# Redesigning a minibinder for a Robinsoniella sigma-70 region 4 domain-containing protein

The target is an RNA polymerase sigma-70 region 4 domain-containing protein from Robinsoniella, and its sequence here may cover just one domain. The site is mostly helical, with nonpolar and aromatic side chains set among charged ones.

Target sequence: MPKGGNRYVCIYKTEIWEEYEMLDKKMLEEYKVLGKEIASLKMQLADKKNQAMGCSKDKRRRVLELEKKLKHQMEECEVQKLEVEEFITDIEDVTTRMIFRYLYLENLTQKEVERKIHLDQSVISKRVTRYLKLHSMHKNT

Starting binder, 81 residues: MISALERRRLRRVLDRLMQLFNAFENIVNNGLTESSLQAMEDALADFRSAKSEAESVSSKVEKAQAFFESQFEELKAQLEQ

A model of the two together, with the target as the first chain:
């Protein structure tokens, strides 16, 4: 039996789960930026579609390639945004689900969330952290 | 902001590290054999490949890698004796 290996395994497993939690929390926090990015990309895409209709053959080809890149970027943002929405919708506990909706979808402040659900900040934070430790956004489906 | 691609790469690194954990735990729980050592070696190779594709990894991932690299060499030496 490897000496000391079991103690290190417990420590490293905890740290790996913390890394998963960090990636998931960052994705949740980025939800509001994704909405802004999608709106900007929609405007840029419409502009490039119009620009392609009035260009020379060589310039039009370059504009169409840029249009393709913008559409791809927008679709990636929309997929990520949907993943956040699905994750939160699938939370079974009503209180926990409402905490996530207020914090990440509606972007309410901690004080606003406290007022709406009648829990203090420390309880809200612990519920979020506990849920993310137990549930990955990229679980097998 | 981490790009969607880099986030996927980092998650793959963590997945391979977890598989390496499992291979090591199998040796601890069920014994060191040529087969179980080979499974750990394969898991370590898969982890190194995933890590090489990511732009960077956390110091916690680096530390875990160093531990498993050292444990693999120790286990390999045990089996050869």
């Amino acid at each position: 039996m490897p000496k000391g290996g079991n103690r290190y395994v417990c420590i490293y497993k905890t740290e790996i789960w913390e890394e998963y939690e960090m990636l998931d929390k960052k994705m949740l926090e980025e939800y509001k930026v994704l909405g802004k990015e999608i709106a900007s990309l929609k405007m840029q895409l419409a502009d490039k579609k119009n620009q392609a209709m009035g260009c020379s053959k060589d310039k039009r080809r370059r504009v169409l390639e840029l249009e393709k890149k913008l559409k791809h970027q927008m679709e990636e943002c929309e997929v990520q945004k949907l993943e956040v929405e699905e994750f939160i919708t699938d939370i079974e506990d009503v209180t926990t689900r409402m905490i996530f909706r207020y914090l990440y979808l509606e972007n309410l402040t901690q004080k606003e969330v406290e007022r709406k659900i009648h829990l203090d900040q420390s309880v809200i934070s612990k519920r979020v952290t506990r849920y993310l430790k137990l549930h990955s956004m990229h679980k097998n489906t | 902001m981490i790009s969607a691609l880099e986030r996927r790469r980092l998650r793959r690194v963590l997945d391979r590290l977890m598989q390496l954990f499992n291979a090591f735990e199998n040796i601890v729980n069920n014994g060191l054999t040529e087969s179980s050592l080979q499974a750990m070696e394969d898991a370590l190779a898969d982890f190194r490949s995933a890590k090489s594709e990511a732009e960077s990894v956390s110091s916690k991932v680096e530390k875990a890698q160093a531990f498993f690299e050292s444990q693999f060499e120790e286990l390999k030496a045990q089996l050869e004796q």

The binder lays its first helix along the target's Val9, Ile16, Tyr20, Leu23 and Met27, while its third helix meets the target's Tyr12. Each round modifies the baseline, the best design so far. All structures and binding effects here are computed estimates that only experiments could confirm.

## Round 1: p.Leu5Val

What does a shorter side chain do near the start of the binder's first helix?

Computed binding is essentially unchanged. The binder's Leu5 has no consistent partner, and valine only grazes the target's Glu76, so there seems little to lose or gain. The starting design remains the baseline.

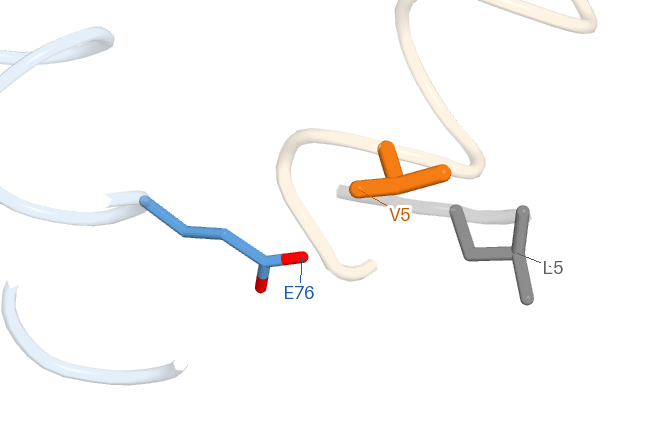
The p.Leu5Val substitution beside target Glu76, with the old side chain gray, the new one orange and target residues blue. Here and below, any dashes link polar atoms that lie close in one sampled model; the text goes by what most predictions agree on, which may be fewer bonds.

## Round 2: p.Lys63Ala

What happens when this third-helix lysine is trimmed to alanine?

The variant ranks about level with the baseline and is not kept. The binder's Lys63 rests against the target's Tyr12, which alanine scarcely reaches. That contact appears dispensable, perhaps because the binder's Ala64 and Phe67 also meet the ring.

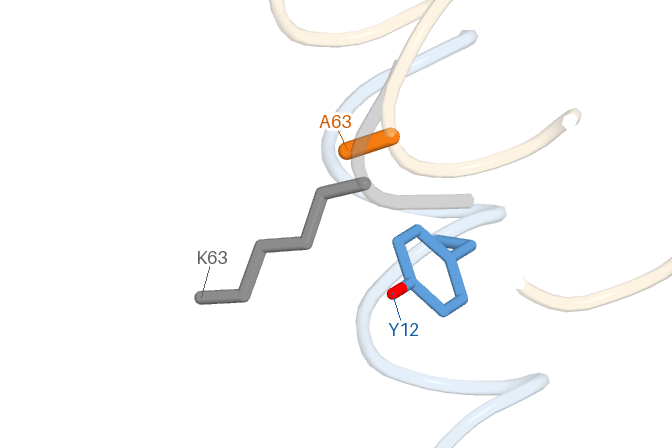
The p.Lys63Ala substitution with target Tyr12.

## Round 3: p.Glu25Asp

How does the binder respond to a shorter acid in its first helix?

Performance in silico hardly moves, so glutamate stays. The binder's Glu25 lies against the target's Val9 and forms a salt bridge with its Lys13. Aspartate, one methylene shorter, loses the bridge and only brushes Val9, suggesting that this charge pair contributes little.

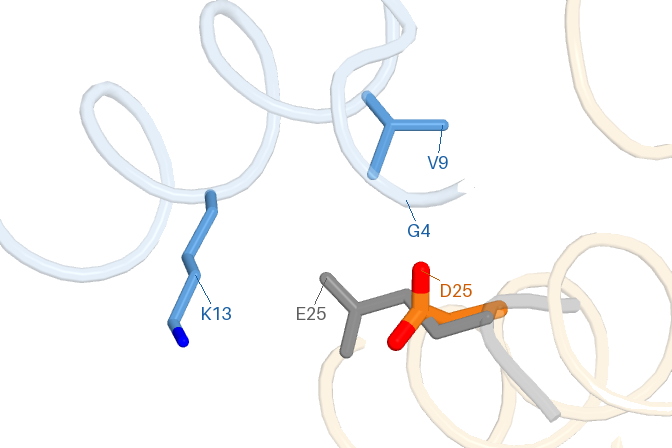
The p.Glu25Asp substitution with target Gly4, Val9 and Lys13.

## Round 4: p.Arg7Gln, p.Phe21Ile and p.Ser58Met

What comes of two first-helix substitutions combined with one in a loop?

The combination underperforms in silico and is dropped. In the baseline, the binder's Arg7 touches the target's Met27, its Phe21 covers target Val9 and Lys13, and its Ser58 hydrogen-bonds to target Glu19. The variant cannot be placed reliably, leaving its contacts unknown and no single substitution to blame.

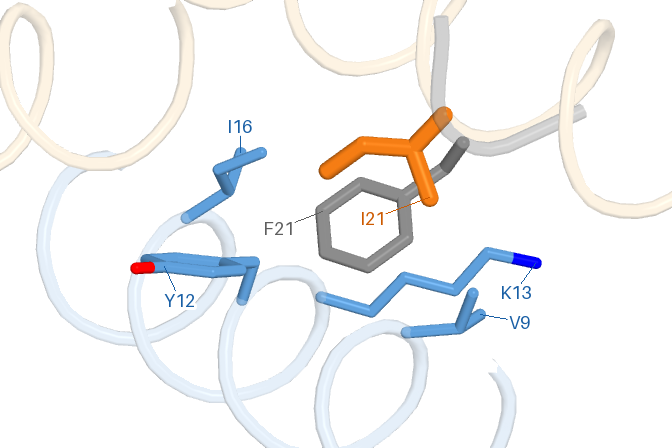
The p.Phe21Ile substitution with target Val9, Tyr12, Lys13 and Ile16.

## Round 5: p.Leu17Phe

How does a phenyl ring fare midway along the first helix?

It ranks much the same, and the baseline stands. The binder's Leu17 contacts the target's Ile16, and phenylalanine adds the target's Tyr12. Meanwhile, the binder's Met18 trades the target's Trp17 for its Lys13, and the gains and losses may cancel.

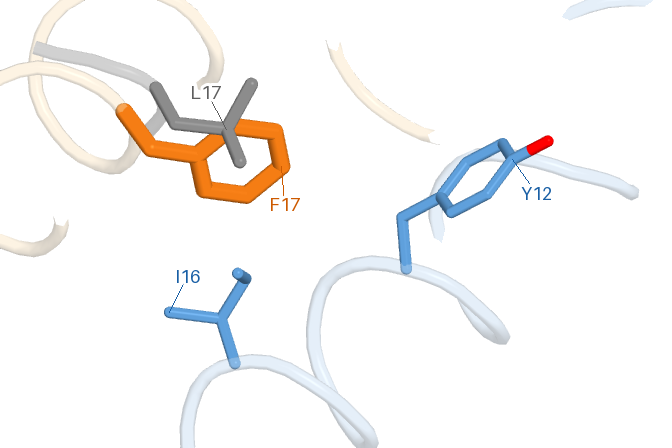
The p.Leu17Phe substitution with target Tyr12 and Ile16.

## Round 6: p.Leu17Trp

What about tryptophan at the same position?

Computed binding goes up, making this the new baseline. Like leucine, tryptophan touches the target's Ile16, but it also spreads across the target's Glu15 and Glu19. Its double ring plausibly covers more of the helix surface than leucine or phenylalanine can, including the glutamates' nonpolar stems.

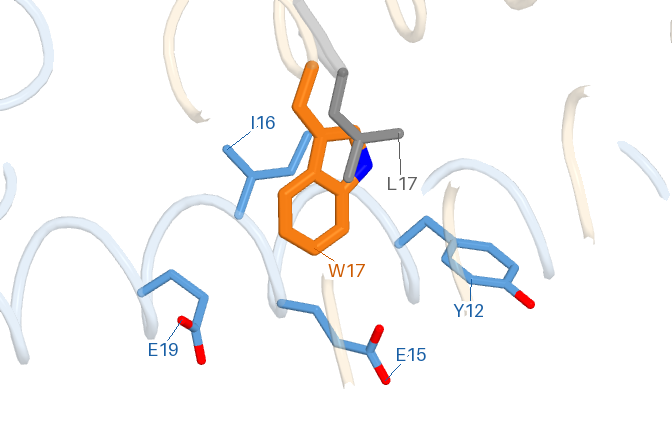
The p.Leu17Trp substitution with target Tyr12, Glu15, Ile16 and Glu19.

## Round 7: p.Phe21Val

What follows when the ring one turn further along becomes valine?

This variant outperforms the baseline in silico and replaces it. In the Trp17 binder, Phe21 meets the target's Val9, Tyr12, Lys13 and Ile16, whereas valine keeps only Val9 and Lys13. The binder's Trp17 and Ala64 now reach target Tyr12, so the smaller residue may let its neighbors settle more closely.

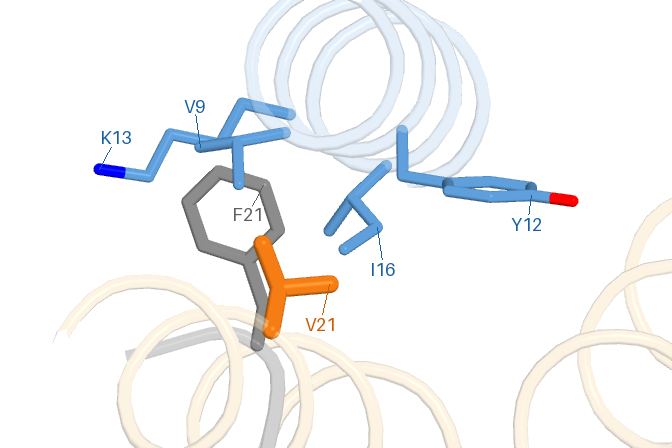
The p.Phe21Val substitution with target Val9, Tyr12, Lys13 and Ile16.

## Round 8: p.Arg11Leu and p.Glu25Gln

What is the effect of removing two charges from the first helix?

The pair is computed to be favorable, and both are carried forward. The binder's Arg11 forms a salt bridge with target Asp24 and touches target His138. Leucine gives up the bridge but nestles against the target's Tyr20, Leu23 and His138, a largely nonpolar patch that should suit it.

At binder position 25, glutamine stays on target Val9 and replaces the salt bridge to target Lys13 with a hydrogen bond. Either substitution, or both, could account for the gain.

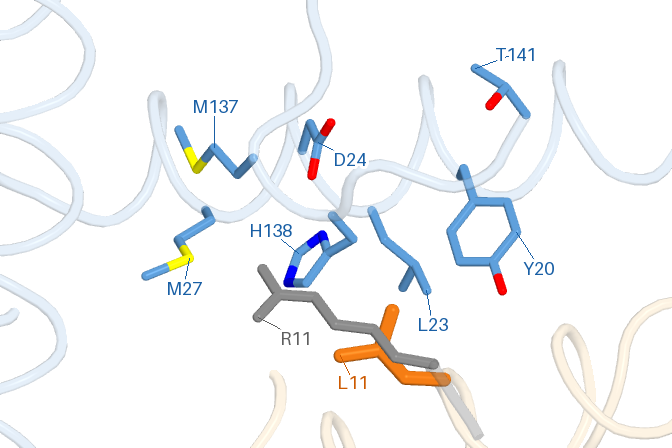
The p.Arg11Leu substitution with target Tyr20, Leu23, Asp24, Met27 and His138.

## Round 9: p.Leu5Val, p.Arg7Ile and p.Val28Gln

How do substitutions at both ends of the first helix work together?

By the model, this design is more likely to bind, and it becomes the baseline. The binder's Val5 now sits against the target's His72, Gln73 and Glu76, where leucine had no lasting contact. Binder Ile7 keeps arginine's contact with target Met27, a natural nonpolar partner, but loses its salt bridge to target Glu30 and hydrogen bond to the target's Leu23 backbone. Binder Gln28, like valine before it, touches target Pro2 and Gly5.

Although p.Leu5Val alone made no clear difference in round 1, the background has changed, so the credit cannot be divided.

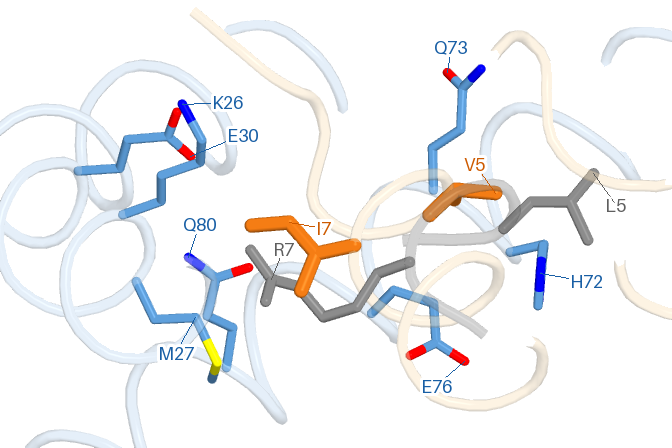
The p.Arg7Ile and p.Leu5Val substitutions with target Met27, Glu30, His72, Gln73 and Glu76.

## Round 10: p.Leu11Lys and p.Gln28Arg

What do two positive charges do at these first-helix positions?

Computed binding falls sharply, and both are discarded. No dependable arrangement emerges to replace the contacts of binder Leu11 with target Tyr20, Leu23 and His138, or of binder Gln28 with target Pro2 and Gly5. Burying lysine could be costly, but earlier designs accommodate arginine at position 11, and the effect of Arg28 cannot be separated out.

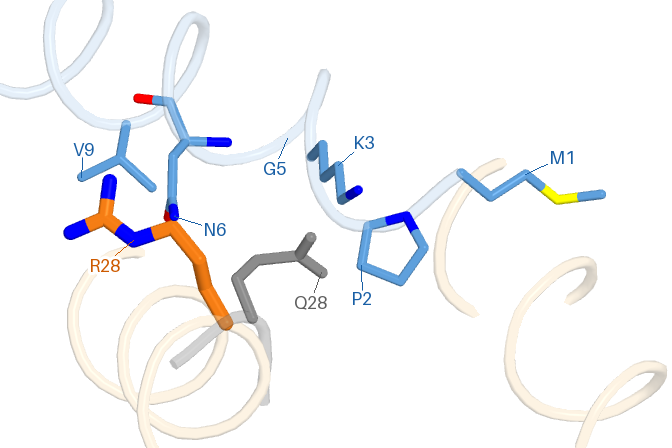
The p.Gln28Arg substitution, with the variant laid onto the baseline's pose, near target Met1, Pro2, Lys3, Gly5, Asn6 and Val9.

## Round 11: p.Val21Ile

What does one extra methylene do at binder position 21?

The variant ranks far worse, so valine stays. The binder's Val21 fits against target Val9 and Lys13, while the isoleucine variant has no trustworthy modelled position, as in round 4. Size alone cannot explain this, since earlier designs hold the larger phenylalanine. Isoleucine's particular branched shape may fit poorly.

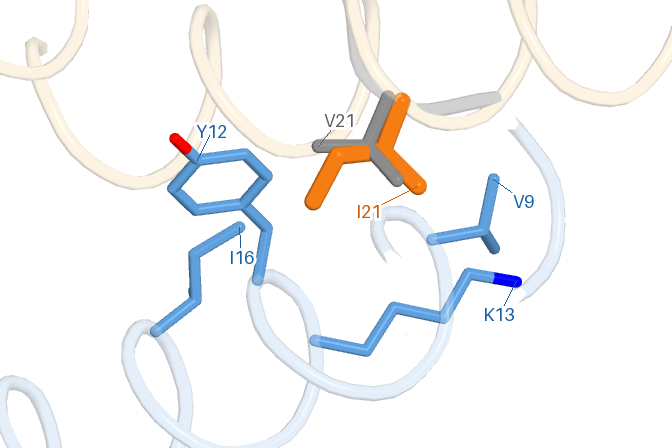
The p.Val21Ile substitution, with the variant laid onto the baseline's pose, near target Val9, Tyr12, Lys13 and Ile16.

## Round 12: p.Leu14His

How does a polar ring compare with this first-helix leucine?

Histidine is computed to be strongly unfavorable and is not adopted. Both binder residues touch the target's Glu19 and Tyr20, so the contacts alone do not explain the drop. Histidine may bury polar nitrogens without good hydrogen-bond partners, a cost leucine avoids.

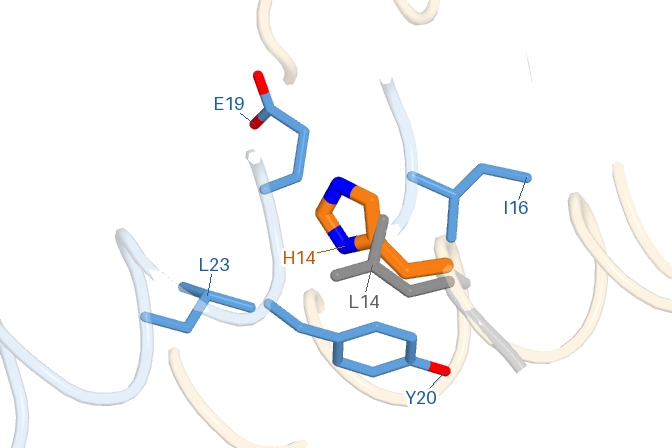
The p.Leu14His substitution with target Ile16, Glu19, Tyr20 and Leu23.

## Round 13: p.Ile7Val and p.Leu10Phe

What happens if one side chain shrinks while its neighbor a turn away grows?

The design is less likely to bind, by the model, and the baseline holds. Binder position 7 moves from the target's Met27 to its Leu23, while binder Phe10 keeps leucine's contact with Leu23 and adds target Glu19. The binder's Ala4 and Val5 lose target Cys77 and Gln73, respectively, hinting that this end sits less well, though either substitution could be responsible.

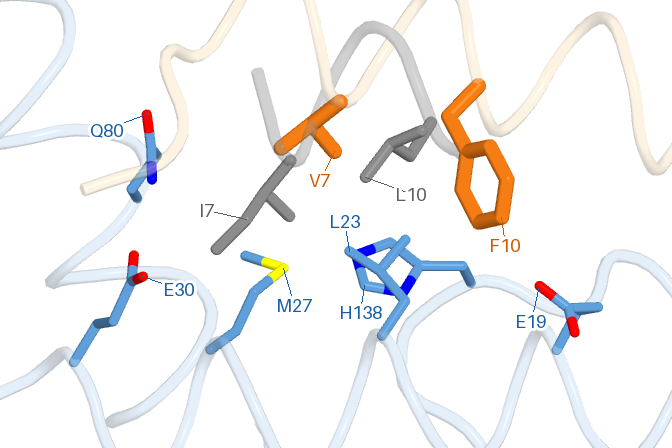
The p.Ile7Val and p.Leu10Phe substitutions with target Glu19, Leu23 and Met27.

## Round 14: p.Trp17Met

How does a flexible chain compare with the double ring at binder position 17?

It underperforms badly in silico, so tryptophan is retained. The binder's Trp17 by now lies against target Tyr12 and Ile16, and with methionine the complex becomes too uncertain to read. Leucine served in the starting design, but the baseline, with its small Val21, may depend on tryptophan's broad, rigid surface.

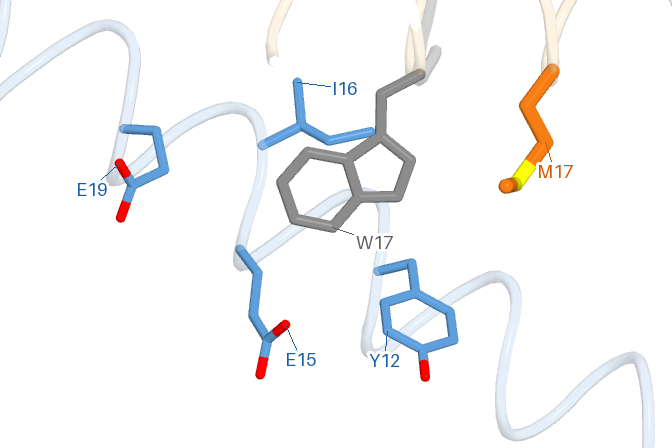
The p.Trp17Met substitution, with the variant laid onto the baseline's pose, near target Tyr12, Glu15, Ile16 and Glu19.

## Round 15: p.Leu10Val

What does shortening binder position 10 do on its own?

Computed binding goes down, and leucine is kept. The binder's Leu10 presses against target Leu23, which valine only skims. The binder's Ile7 picks up a contact with Leu23, but apparently cannot make up for the lost reach.

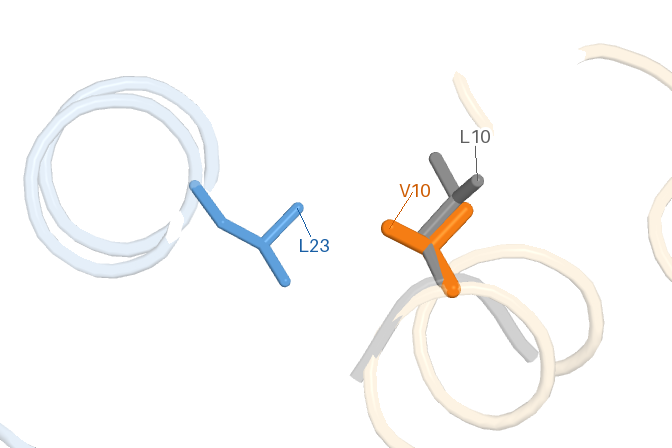
The p.Leu10Val substitution with target Leu23.

## Round 16: p.Leu11Trp

How does tryptophan fare at binder position 11?

It ranks much worse and is set aside. Of leucine's target partners, Tyr20, Leu23 and His138, tryptophan keeps only Tyr20. The binder shifts, its Met1 and Ile2 leaving target Glu30 and its Ala4 leaving target Glu76. The rigid ring seems too bulky for a space that takes leucine or flexible arginine.

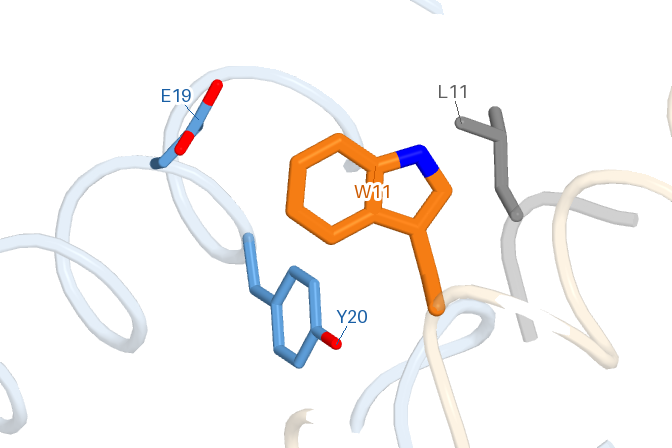
The p.Leu11Trp substitution, with the old binder laid onto the new pose, near target Glu19 and Tyr20.

## The resulting design

The round 9 design is the best overall, ranking far better than the start with a confidently predicted interface. It carries p.Leu5Val, p.Arg7Ile, p.Arg11Leu, p.Leu17Trp, p.Phe21Val, p.Glu25Gln and p.Val28Gln.

Final sequence: MISAVEIRRLLRVLDRWMQLVNAFQNIQNNGLTESSLQAMEDALADFRSAKSEAESVSSKVEKAQAFFESQFEELKAQLEQ

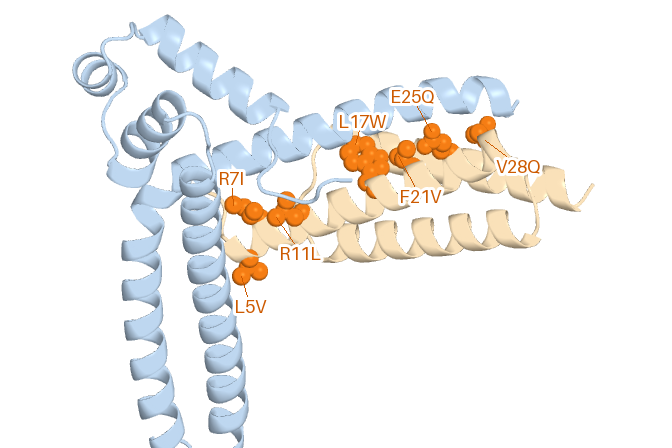
The whole final complex, with the target pale blue, the binder pale orange and the side chains that differ from the start as orange spheres.

## What this target wants from a binder

The predictions favor a closely fitted nonpolar stripe along the binder's first helix. Binder Trp17 supplies a broad ring for target Tyr12 and Ile16, beside a compact Val21 on target Val9 and Lys13. Leucines at binder positions 10, 11 and 14 cover the surface around target Tyr20 and Leu23.

Binder Val5, Ile7, Gln25 and Gln28 are favored only as members of combinations, as is Leu11 over arginine. The starting salt bridges at binder positions 11 and 25 appear expendable, as does the Lys63 side chain.

In this binder, the predictions argue against valine at 10, tryptophan at 11, histidine at 14, methionine at 17 and isoleucine at 21. They also disfavor pairing Lys11 with Arg28, or Val7 with Phe10. Along this stripe, the model appears to reward matching shape more than added bulk.